User: The target is an enoyl-CoA hydratase/isomerase family protein from Actinomycetota.

Target sequence: MPLVRTEDRGAVRHVVMNRPEKRNALSDELVTGLGEAFEAAAAEDSVRVLVLRGEGPMFSSGMDLSELKALSENPSPLRAFRRPLLGVYNLLEEMTKPTIAQIHGACLGGAMELALAADLRVMAEDSMAGIMEVRVGLIPDLGGCSRLPAVVGVGRAKELIMTGRPIDAREAHRIGFANRIGGEETVEALCDELLSCAPQAVGLAKRVIDAAAKPALALTLEQEVTAQEQLAASADFAEGARAFLDKRPPEFAGR

Starting minibinder: MTLREYFRRNPGIRRVFAKILRAAAEDGSEDVFDEFLELLAYLPGVERDEEEIREVFEELLREDD

Structure prediction before any mutation:
Amino acid sequence: MPLVRTEDRGAVRHVVMNRPEKRNALSDELVTGLGEAFEAAAAEDSVRVLVLRGEGPMFSSGMDLSELKALSENPSPLRAFRRPLLGVYNLLEEMTKPTIAQIHGACLGGAMELALAADLRVMAEDSMAGIMEVRVGLIPDLGGCSRLPAVVGVGRAKELIMTGRPIDAREAHRIGFANRIGGEETVEALCDELLSCAPQAVGLAKRVIDAAAKPALALTLEQEVTAQEQLAASADFAEGARAFLDKRPPEFAGR
Amino acid sequence: MTLREYFRRNPGIRRVFAKILRAAAEDGSEDVFDEFLELLAYLPGVERDEEEIREVFEELLREDD
């Protein structure tokens, strides 16, 4: 079975993360598959809307544990690893077609960052999102620091990122992370609303809105990777990663 | 704070944990408890009392919410 499936429901293409036995952890192979699916959806004239979702009990756990362990043992290749992943996330934001993240279960770490790269988020009633990177000594470096402020405001973005605490669907909707709360019927209704609109106008409006809200996005995405290179080499990340893998609380020293 | 107190204050998060863990158990996953421990890492300020954690784990797997 492919790690990324696609299915069309009329003019709506669903791109489905299909690694449920690993909680849809965002391995290089899965993210490469997402990039191929996003490019294909962007190029296909019959596709008007993209829906990103996950197979199994949750949207995605984000971090692959093998990748956390590898980074803690050798941080040197971080920038080389991040560049192609950022490219895939940027495809989702930059395509002219509207994109919806359909979130169920948990949407964590890099998965929450991927959902932020989509235009709209629909969260199932019993779902949650969280960016916990600071609690292992890292930051969200796939656009969390760059994209979250425009969605929920600077103060809420700082609280969520600086504490790493999760939000449930009710809070996510209240603060603006989730446009709507619901499941398949809610996503279908949102798609119908988009399909009733002029596609060129929708795509151009999306581009103007993103430029107005995130004029320095390329710069801040680079700042995220630079900060992460420093943090990945820190003693606190080594302790944070070890504590996480050992399932115990970390003891941070500030270095 | 204790895990029980955290879930009492955050019932939406508790329901997400329960739903994820029950689905993993129904799929025959051998490491459902390890999945719980990984999810617990997302809960700030929660004390890691092993006996309480195991008790709460069993409660989350029961079918009554």
């Amino acid at each position: 079975m492919p790690l990324v499936r696609t299915e069309d429901r009329g003019a709506v293409r669903h791109v489905v993360m299909n690694r449920p036995e690993k909680r849809n952890a965002l391995s290089d192979e899965l993210v490469t598959g997402l990039g191929e699916a996003f490019e294909a959806a962007a190029a296909e004239d019959s596709v008007r809307v993209l829906v990103l979702r996950g197979e199994g009990p949750m949207f995605s756990s984000g971090m692959d544990l093998s990748e956390l362990k590898a980074l803690s043992e050798n941080p040197s290749p971080l920038r080389a690893f991040r560049r192609p992943l950022l490219g895939v996330y940027n495809l989702l934001e930059e395509m002219t077609k509207p994109t919806i993240a359909q979130i169920h279960g948990a949407c964590l770490g890099g998965a929450m960052e991927l959902a932020l790269a989509a235009d709209l988020r629909v969260m199932a009633e019993d779902s949650m999102a969280g960016i916990m990177e600071v609690r292992v000594g890292l930051i969200p470096d796939l656009g969390g620091c760059s994209r979250l402020p425009a969605v929920v405001g600077v103060g809420r973005a700082k609280e969520l990122i600086m504490t790493g605490r999760p939000i449930d669907a009710r809070e996510a909707h209240r603060i603006g992370f989730a446009n709507r709360i619901g499941g398949e019927e809610t996503v279908e209704a949102l798609c119908d609303e988009l399909l009733s609109c002029a596609p060129q106008a929708v795509g151009l409006a999306k581009r103007v809105i993103d430029a107005a809200a995130k004029p320095a996005l390329a710069l801040t995405l680079e700042q995220e990777v630079t900060a992460q290179e420093q943090l990945a080499a820190s003693a606190d990340f080594a302790e944070g990663a070890r504590a996480f893998l050992d399932k115990r609380p970390p003891e941070f020293a500030g270095r | 704070m204790t895990l029980r107190e955290y879930f009492r204050r955050n019932p939406g998060i508790r329901r997400v944990f329960a739903k994820i863990l029950r689905a993993a158990a129904e799929d025959g996953s051998e490491d459902v408890f390890d999945e719980f421990l990984e999810l617990l890492a997302y809960l700030p300020g929660v004390e890691r009392d092993e006996e309480e954690i195991r008790e709460v784990f069993e409660e989350l797997l029961r079918e009554d919410d």

Reply: Every structure and binding outcome here comes from prediction, not measurement.

User: The binder's Glu35 grazes target Arg23, Leu39 brushes target Leu108 and Met128, and Leu43 makes a backbone hydrogen bond to target Arg135. Might a candidate with E35K, L39K and L43P be expected to bind more poorly?

Reply: Yes, poorer binding is expected, so the starting design stays. The pose shifts, Pro43 loses the hydrogen bond, and both new lysines approach target Lys247, with Lys39 also meeting target Phe244. Charge repulsion and the lost bond may both contribute.

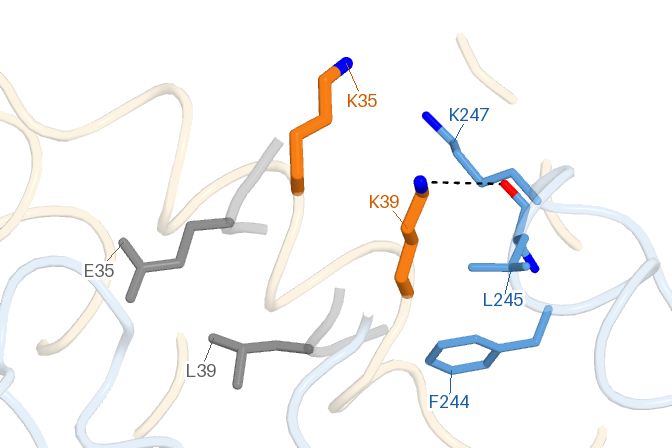
L39K and E35K near target Phe244, Leu245 and Lys247, with the old binder laid onto the new pose, old side chains gray, new ones orange and target residues blue. Only one of the repeated predictions is pictured each time, with dashes for its possible hydrogen bonds; the text counts only contacts that most of the models share.

User: Binder Tyr6, Lys19 and Glu35 lightly touch target Pro166, Asp126 and Arg23, respectively. Is my colleague right that Y6H, K19L and E35Q together weaken binding?

Reply: Yes, that is the prediction, and the changes are dropped. His6 has no lasting contact, Leu19 rests on target Asp126, and Gln35 still skims target Arg23. Removing charges that complement those two target residues could be the cost.

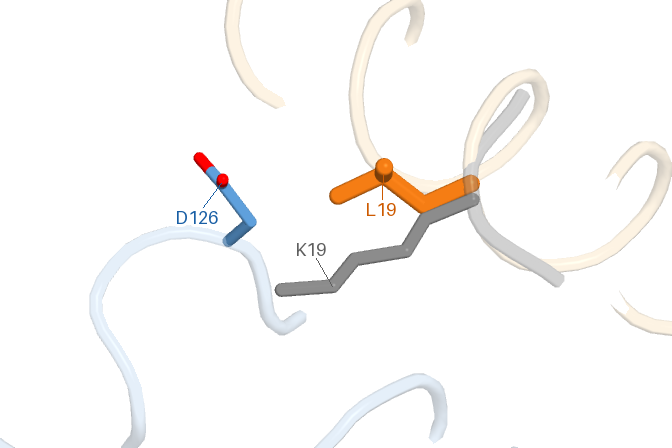
K19L beside target Asp126.

User: Binder Ala24 has no stable contact with the target. Assume A24Y is introduced. Is binding predicted to drop?

Reply: No, it is predicted to rise, and this candidate becomes the running best. Tyr24 reaches from helix 2 to Pro57 and Met58 in a target loop, and binder Tyr42 gains a backbone hydrogen bond to target Arg135. The new ring probably covers nonpolar surface beyond alanine's reach.

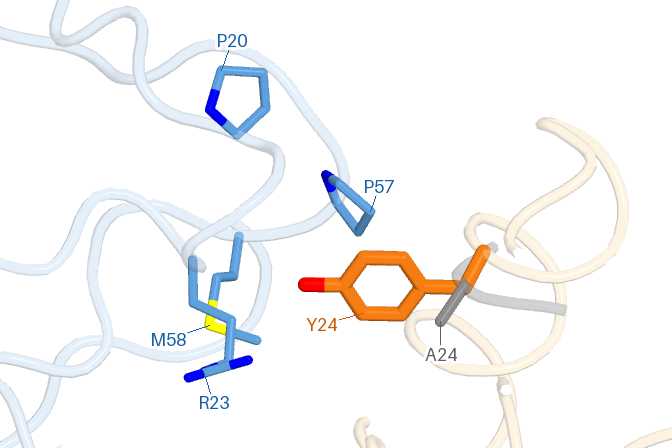
A24Y with target Pro20, Arg23, Pro57 and Met58.

User: Ile20, on the same binder helix, lies against target Met58, Gly105 and Ala106. How should I20R rank against the running best?

Reply: Far below it in predicted binding, so isoleucine stays. Of those partners Arg20 keeps only Met58, and its charge comes close to target Arg23. It likely trades snug nonpolar packing for repulsion.

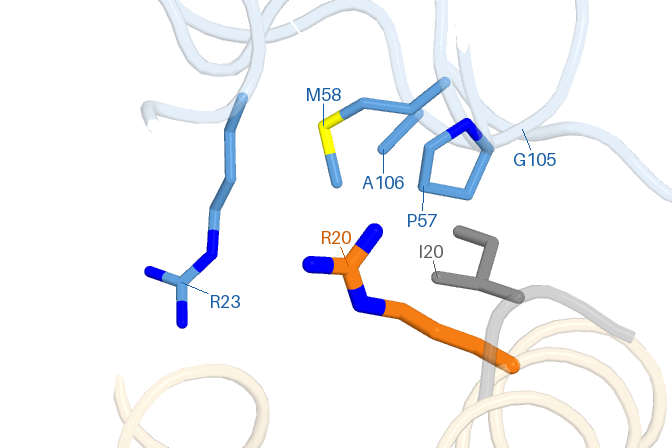
I20R among target Arg23, Met58, Gly105 and Ala106.

User: Binder Val16, also in helix 2, sits against target Asp126, Ser127 and Met128. What is the predicted effect of V16M on binding?

Reply: Negative, so it is not kept. Met16 additionally reaches target Gly105 and Ala106, but binder Ile13, Phe17 and Ile20 lose their respective contacts with target Pro166, Met128 and Gly105. The longer side chain may wedge its neighbors away from the surface.

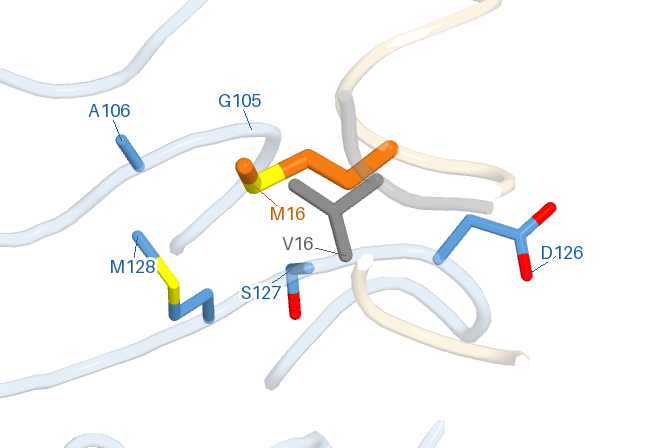
V16M with target Gly105, Ala106, Asp126, Ser127 and Met128.

User: Would V16A, at that same spot, tighten or loosen the grip?

Reply: It is predicted to tighten it, and V16A joins A24Y in the running best. Ala16 keeps target Ser127 and Met128, while binder Arg15 settles against target Asp126. Given the methionine result, space here seems limited, and a small residue may seat the helix better.

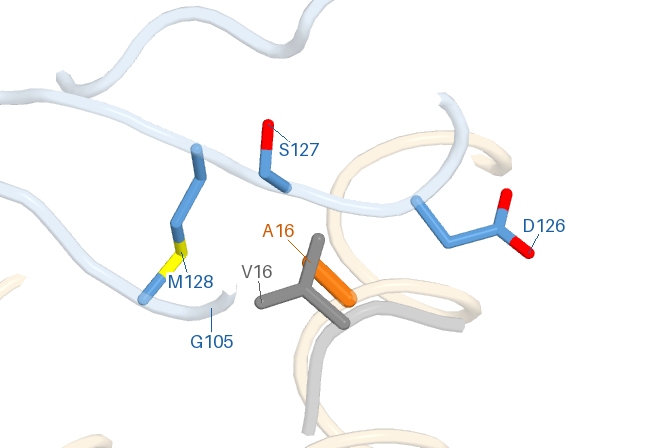
V16A with target Gly105, Asp126, Ser127 and Met128.

User: Asn10, in a binder loop, has no regular target partner. Might N10H be expected to bind more poorly?

Reply: No, predicted binding is similar, and the running best stands. His10 finds no partner either, which probably explains why.

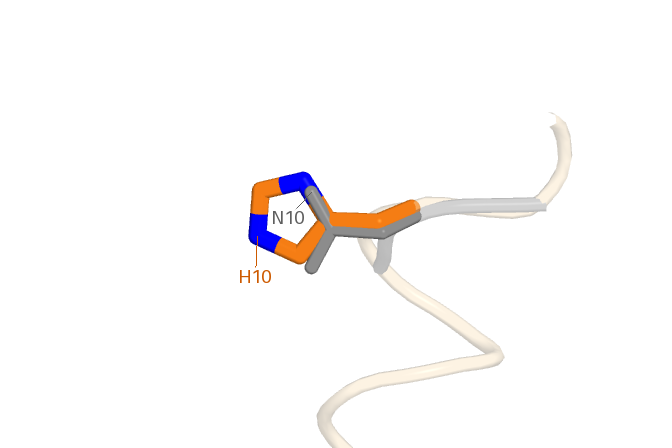
N10H, with no target residue close enough to draw.

User: Binder Pro44, in another loop, touches target Arg135 and Arg165. My colleague thinks P44Q binds more poorly than the running best. Is that true?

Reply: No, computed binding is comparable, and proline stays. Gln44 retains target Arg135 but gives up Arg165, suggesting that the latter contact matters little.

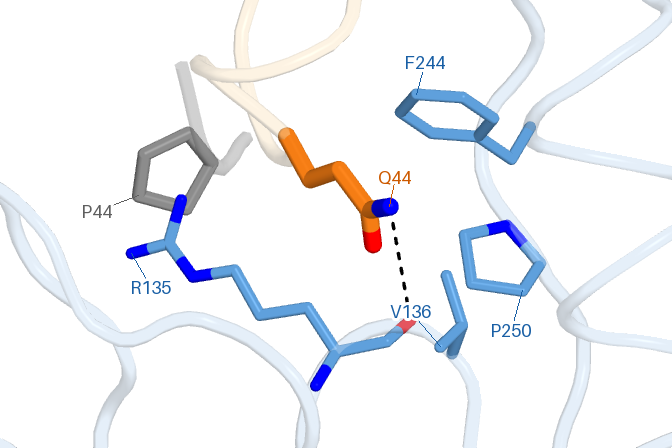
P44Q near target Arg135, Val136, Phe244 and Pro250, with the old binder laid onto the new pose.

User: Binder Arg15 forms a salt bridge with target Asp126, Ala16 meets target Ser127 and Met128, and Pro44 has its arginine contacts. Assume R15Y, A16L and P44D are introduced. Is binding predicted to drop?

Reply: Yes, sharply, and the candidate is set aside. The binder cannot be placed reliably, so there are no new contacts to interpret. Crowding at position 16 and removal of the salt bridge are plausible causes, but neither is isolated.

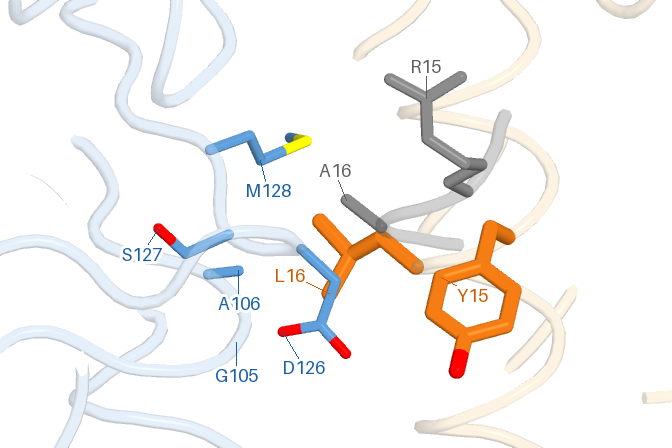
A16L and R15Y with target Gly105, Ala106, Asp126, Ser127 and Met128.

User: Binder Glu35 now forms a salt bridge with target Arg23, while binder Leu40 and Phe57 make no lasting target contact. How should a candidate with E35D, L40A and F57Y rank?

Reply: Level with the running best in predicted binding, so none is carried forward. Asp35 preserves the bridge, and Ala40 and Tyr57 remain off the interface. Either acidic residue seems able to serve at position 35.

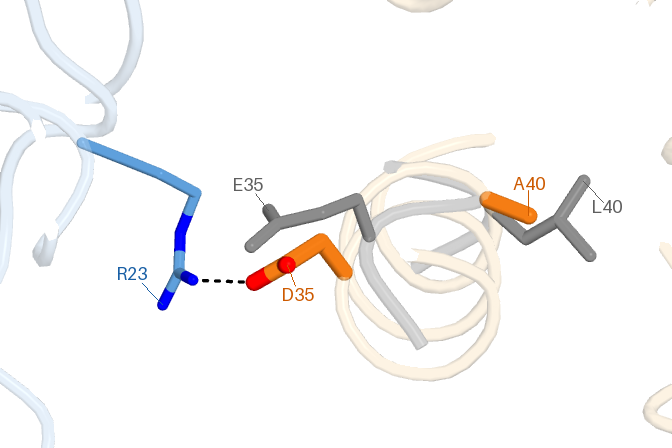
E35D and L40A with target Arg23.

User: Binder Tyr24 covers target Pro57 and Met58. What is the expected effect of Y24L?

Reply: Neutral, so tyrosine remains. Leu24 holds only Pro57, while binder Asp34 and Leu37 pick up target Lys247. A sizable nonpolar side chain appears sufficient here, even without a ring.

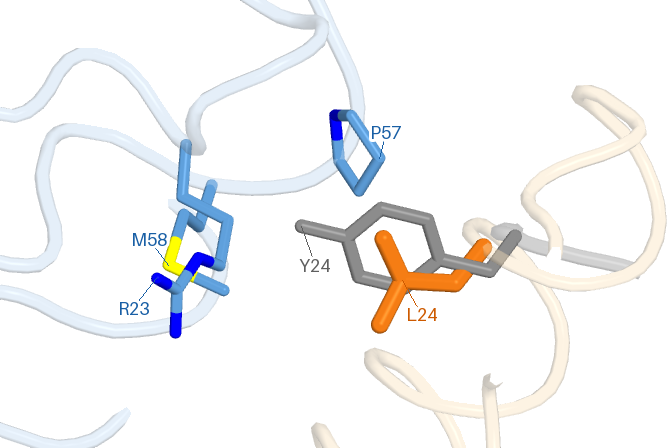
Y24L beside target Arg23, Pro57 and Met58.

User: Binder Ala23 rests on target Pro57, which binder Asp27 only grazes, and Glu38 in helix 3 skims target Arg23 and Leu65. Would A23D, D27M and E38F tighten or loosen the grip?

Reply: Tighten it, by prediction, making this the running best. Binder Asp23 and Met27 both lie against target Pro57, and Phe38 nestles against target Arg23, Ser61 and Leu65. Added nonpolar packing from both helices may explain the gain, though no single change can take the credit.

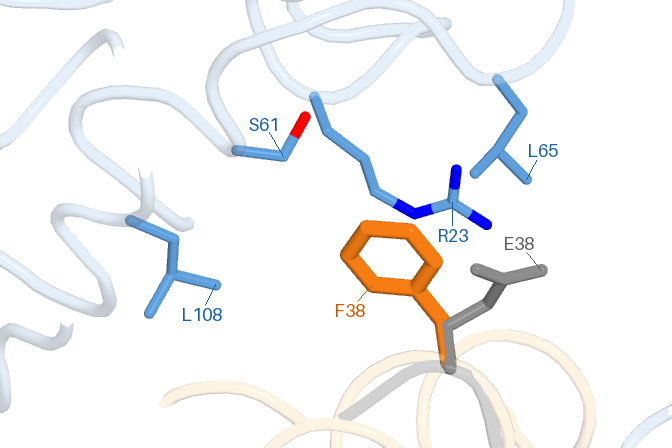
E38F with target Arg23, Ser61, Leu65 and Leu108.

User: Tyr6, in binder helix 1, just reaches target Pro166. Might Y6W be expected to bind more poorly?

Reply: No, similar binding is expected, and tyrosine stays. Trp6 makes fuller contact with that proline, but perhaps too near the edge of the interface to matter.

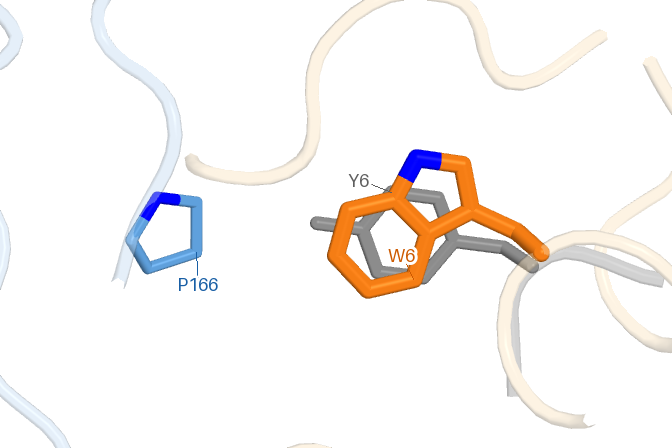
Y6W beside target Pro166.

User: Binder Ile13 contacts target Met128 and Pro166 through Asp168, and Ile20 meets target Gly105 and Ala106. Binder Ala41 touches target Phe244 and makes a backbone hydrogen bond to target Arg135. Is my colleague right that I13W, I20H and A41D weaken binding?

Reply: Yes, predicted binding is far poorer, and the running best holds. Trp13 keeps the same partners, His20 swaps target Ala106 for Met128, and Asp41 adds a salt bridge to target Lys247. However, binder Arg15 loses its bridge, and Ala16 leaves target Ser127 and Met128. The bulkier residues may unseat helix 2, though the effects cannot be separated.

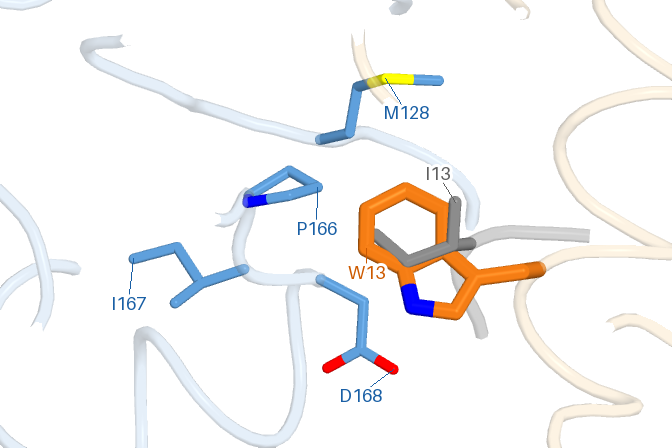
I13W with target Met128, Pro166, Ile167 and Asp168.

User: Binder Leu39, in helix 3, only brushes target Met58, Ala106, Leu108 and Met128. Assume L39K is introduced alone. Is binding predicted to drop?

Reply: Yes, steeply, so leucine stays. Lys39 hydrogen-bonds to the backbone of target Ser61, but binder Phe38 loses target Arg23 and Ser61, and Ala41 loses its bond to target Arg135. A charge facing this nonpolar patch probably disturbs the surrounding fit, however light the leucine's own contacts are.

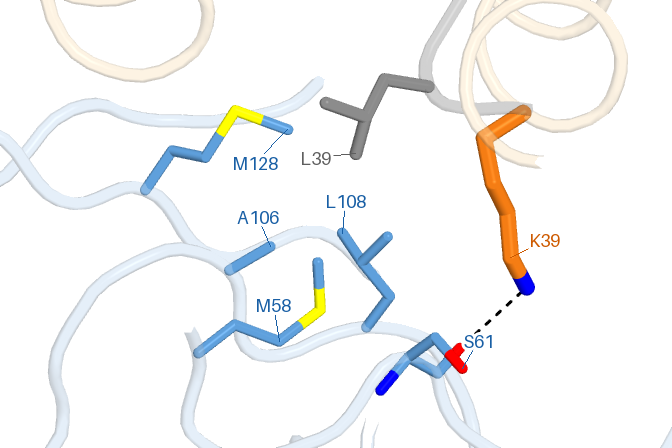
L39K among target Met58, Ser61, Ala106, Leu108 and Met128.

User: Which design is best overall?

Reply: The candidate carrying V16A, A23D, A24Y, D27M and E38F. It is predicted to bind far better than the start, with a confidently modelled interface.

Its sequence: MTLREYFRRNPGIRRAFAKILRDYAEMGSEDVFDEFLFLLAYLPGVERDEEEIREVFEELLREDD

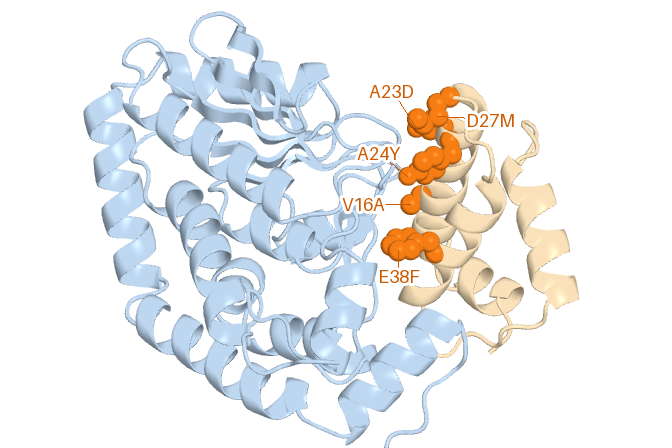
The final complex, with the target pale blue, the binder pale orange and side chains that differ from the start as orange spheres.

User: What does this target want from a binder?

Reply: The predictions favor closely fitted, largely nonpolar faces on helices 2 and 3. Along helix 2, that means Ile13, Phe17 and a small residue at 16 against target Met128, Ile20 over target Gly105 and Ala106, and tyrosine or leucine at 24 against target Pro57. Binder Asp23, Met27 and Phe38 are favored as a group.

Along helix 3, Leu39 faces a nonpolar patch and Tyr42 lies on target Leu108 and Met132. The best design also keeps backbone hydrogen bonds from Ala41 and Leu43 to target Arg135, and salt bridges from Arg15 to target Asp126 and from Glu35 to target Arg23.

The predictions argue against bulk at binder position 16 and positive charge at 20 or 39, and against winning a new contact at the expense of the neighbors' fit.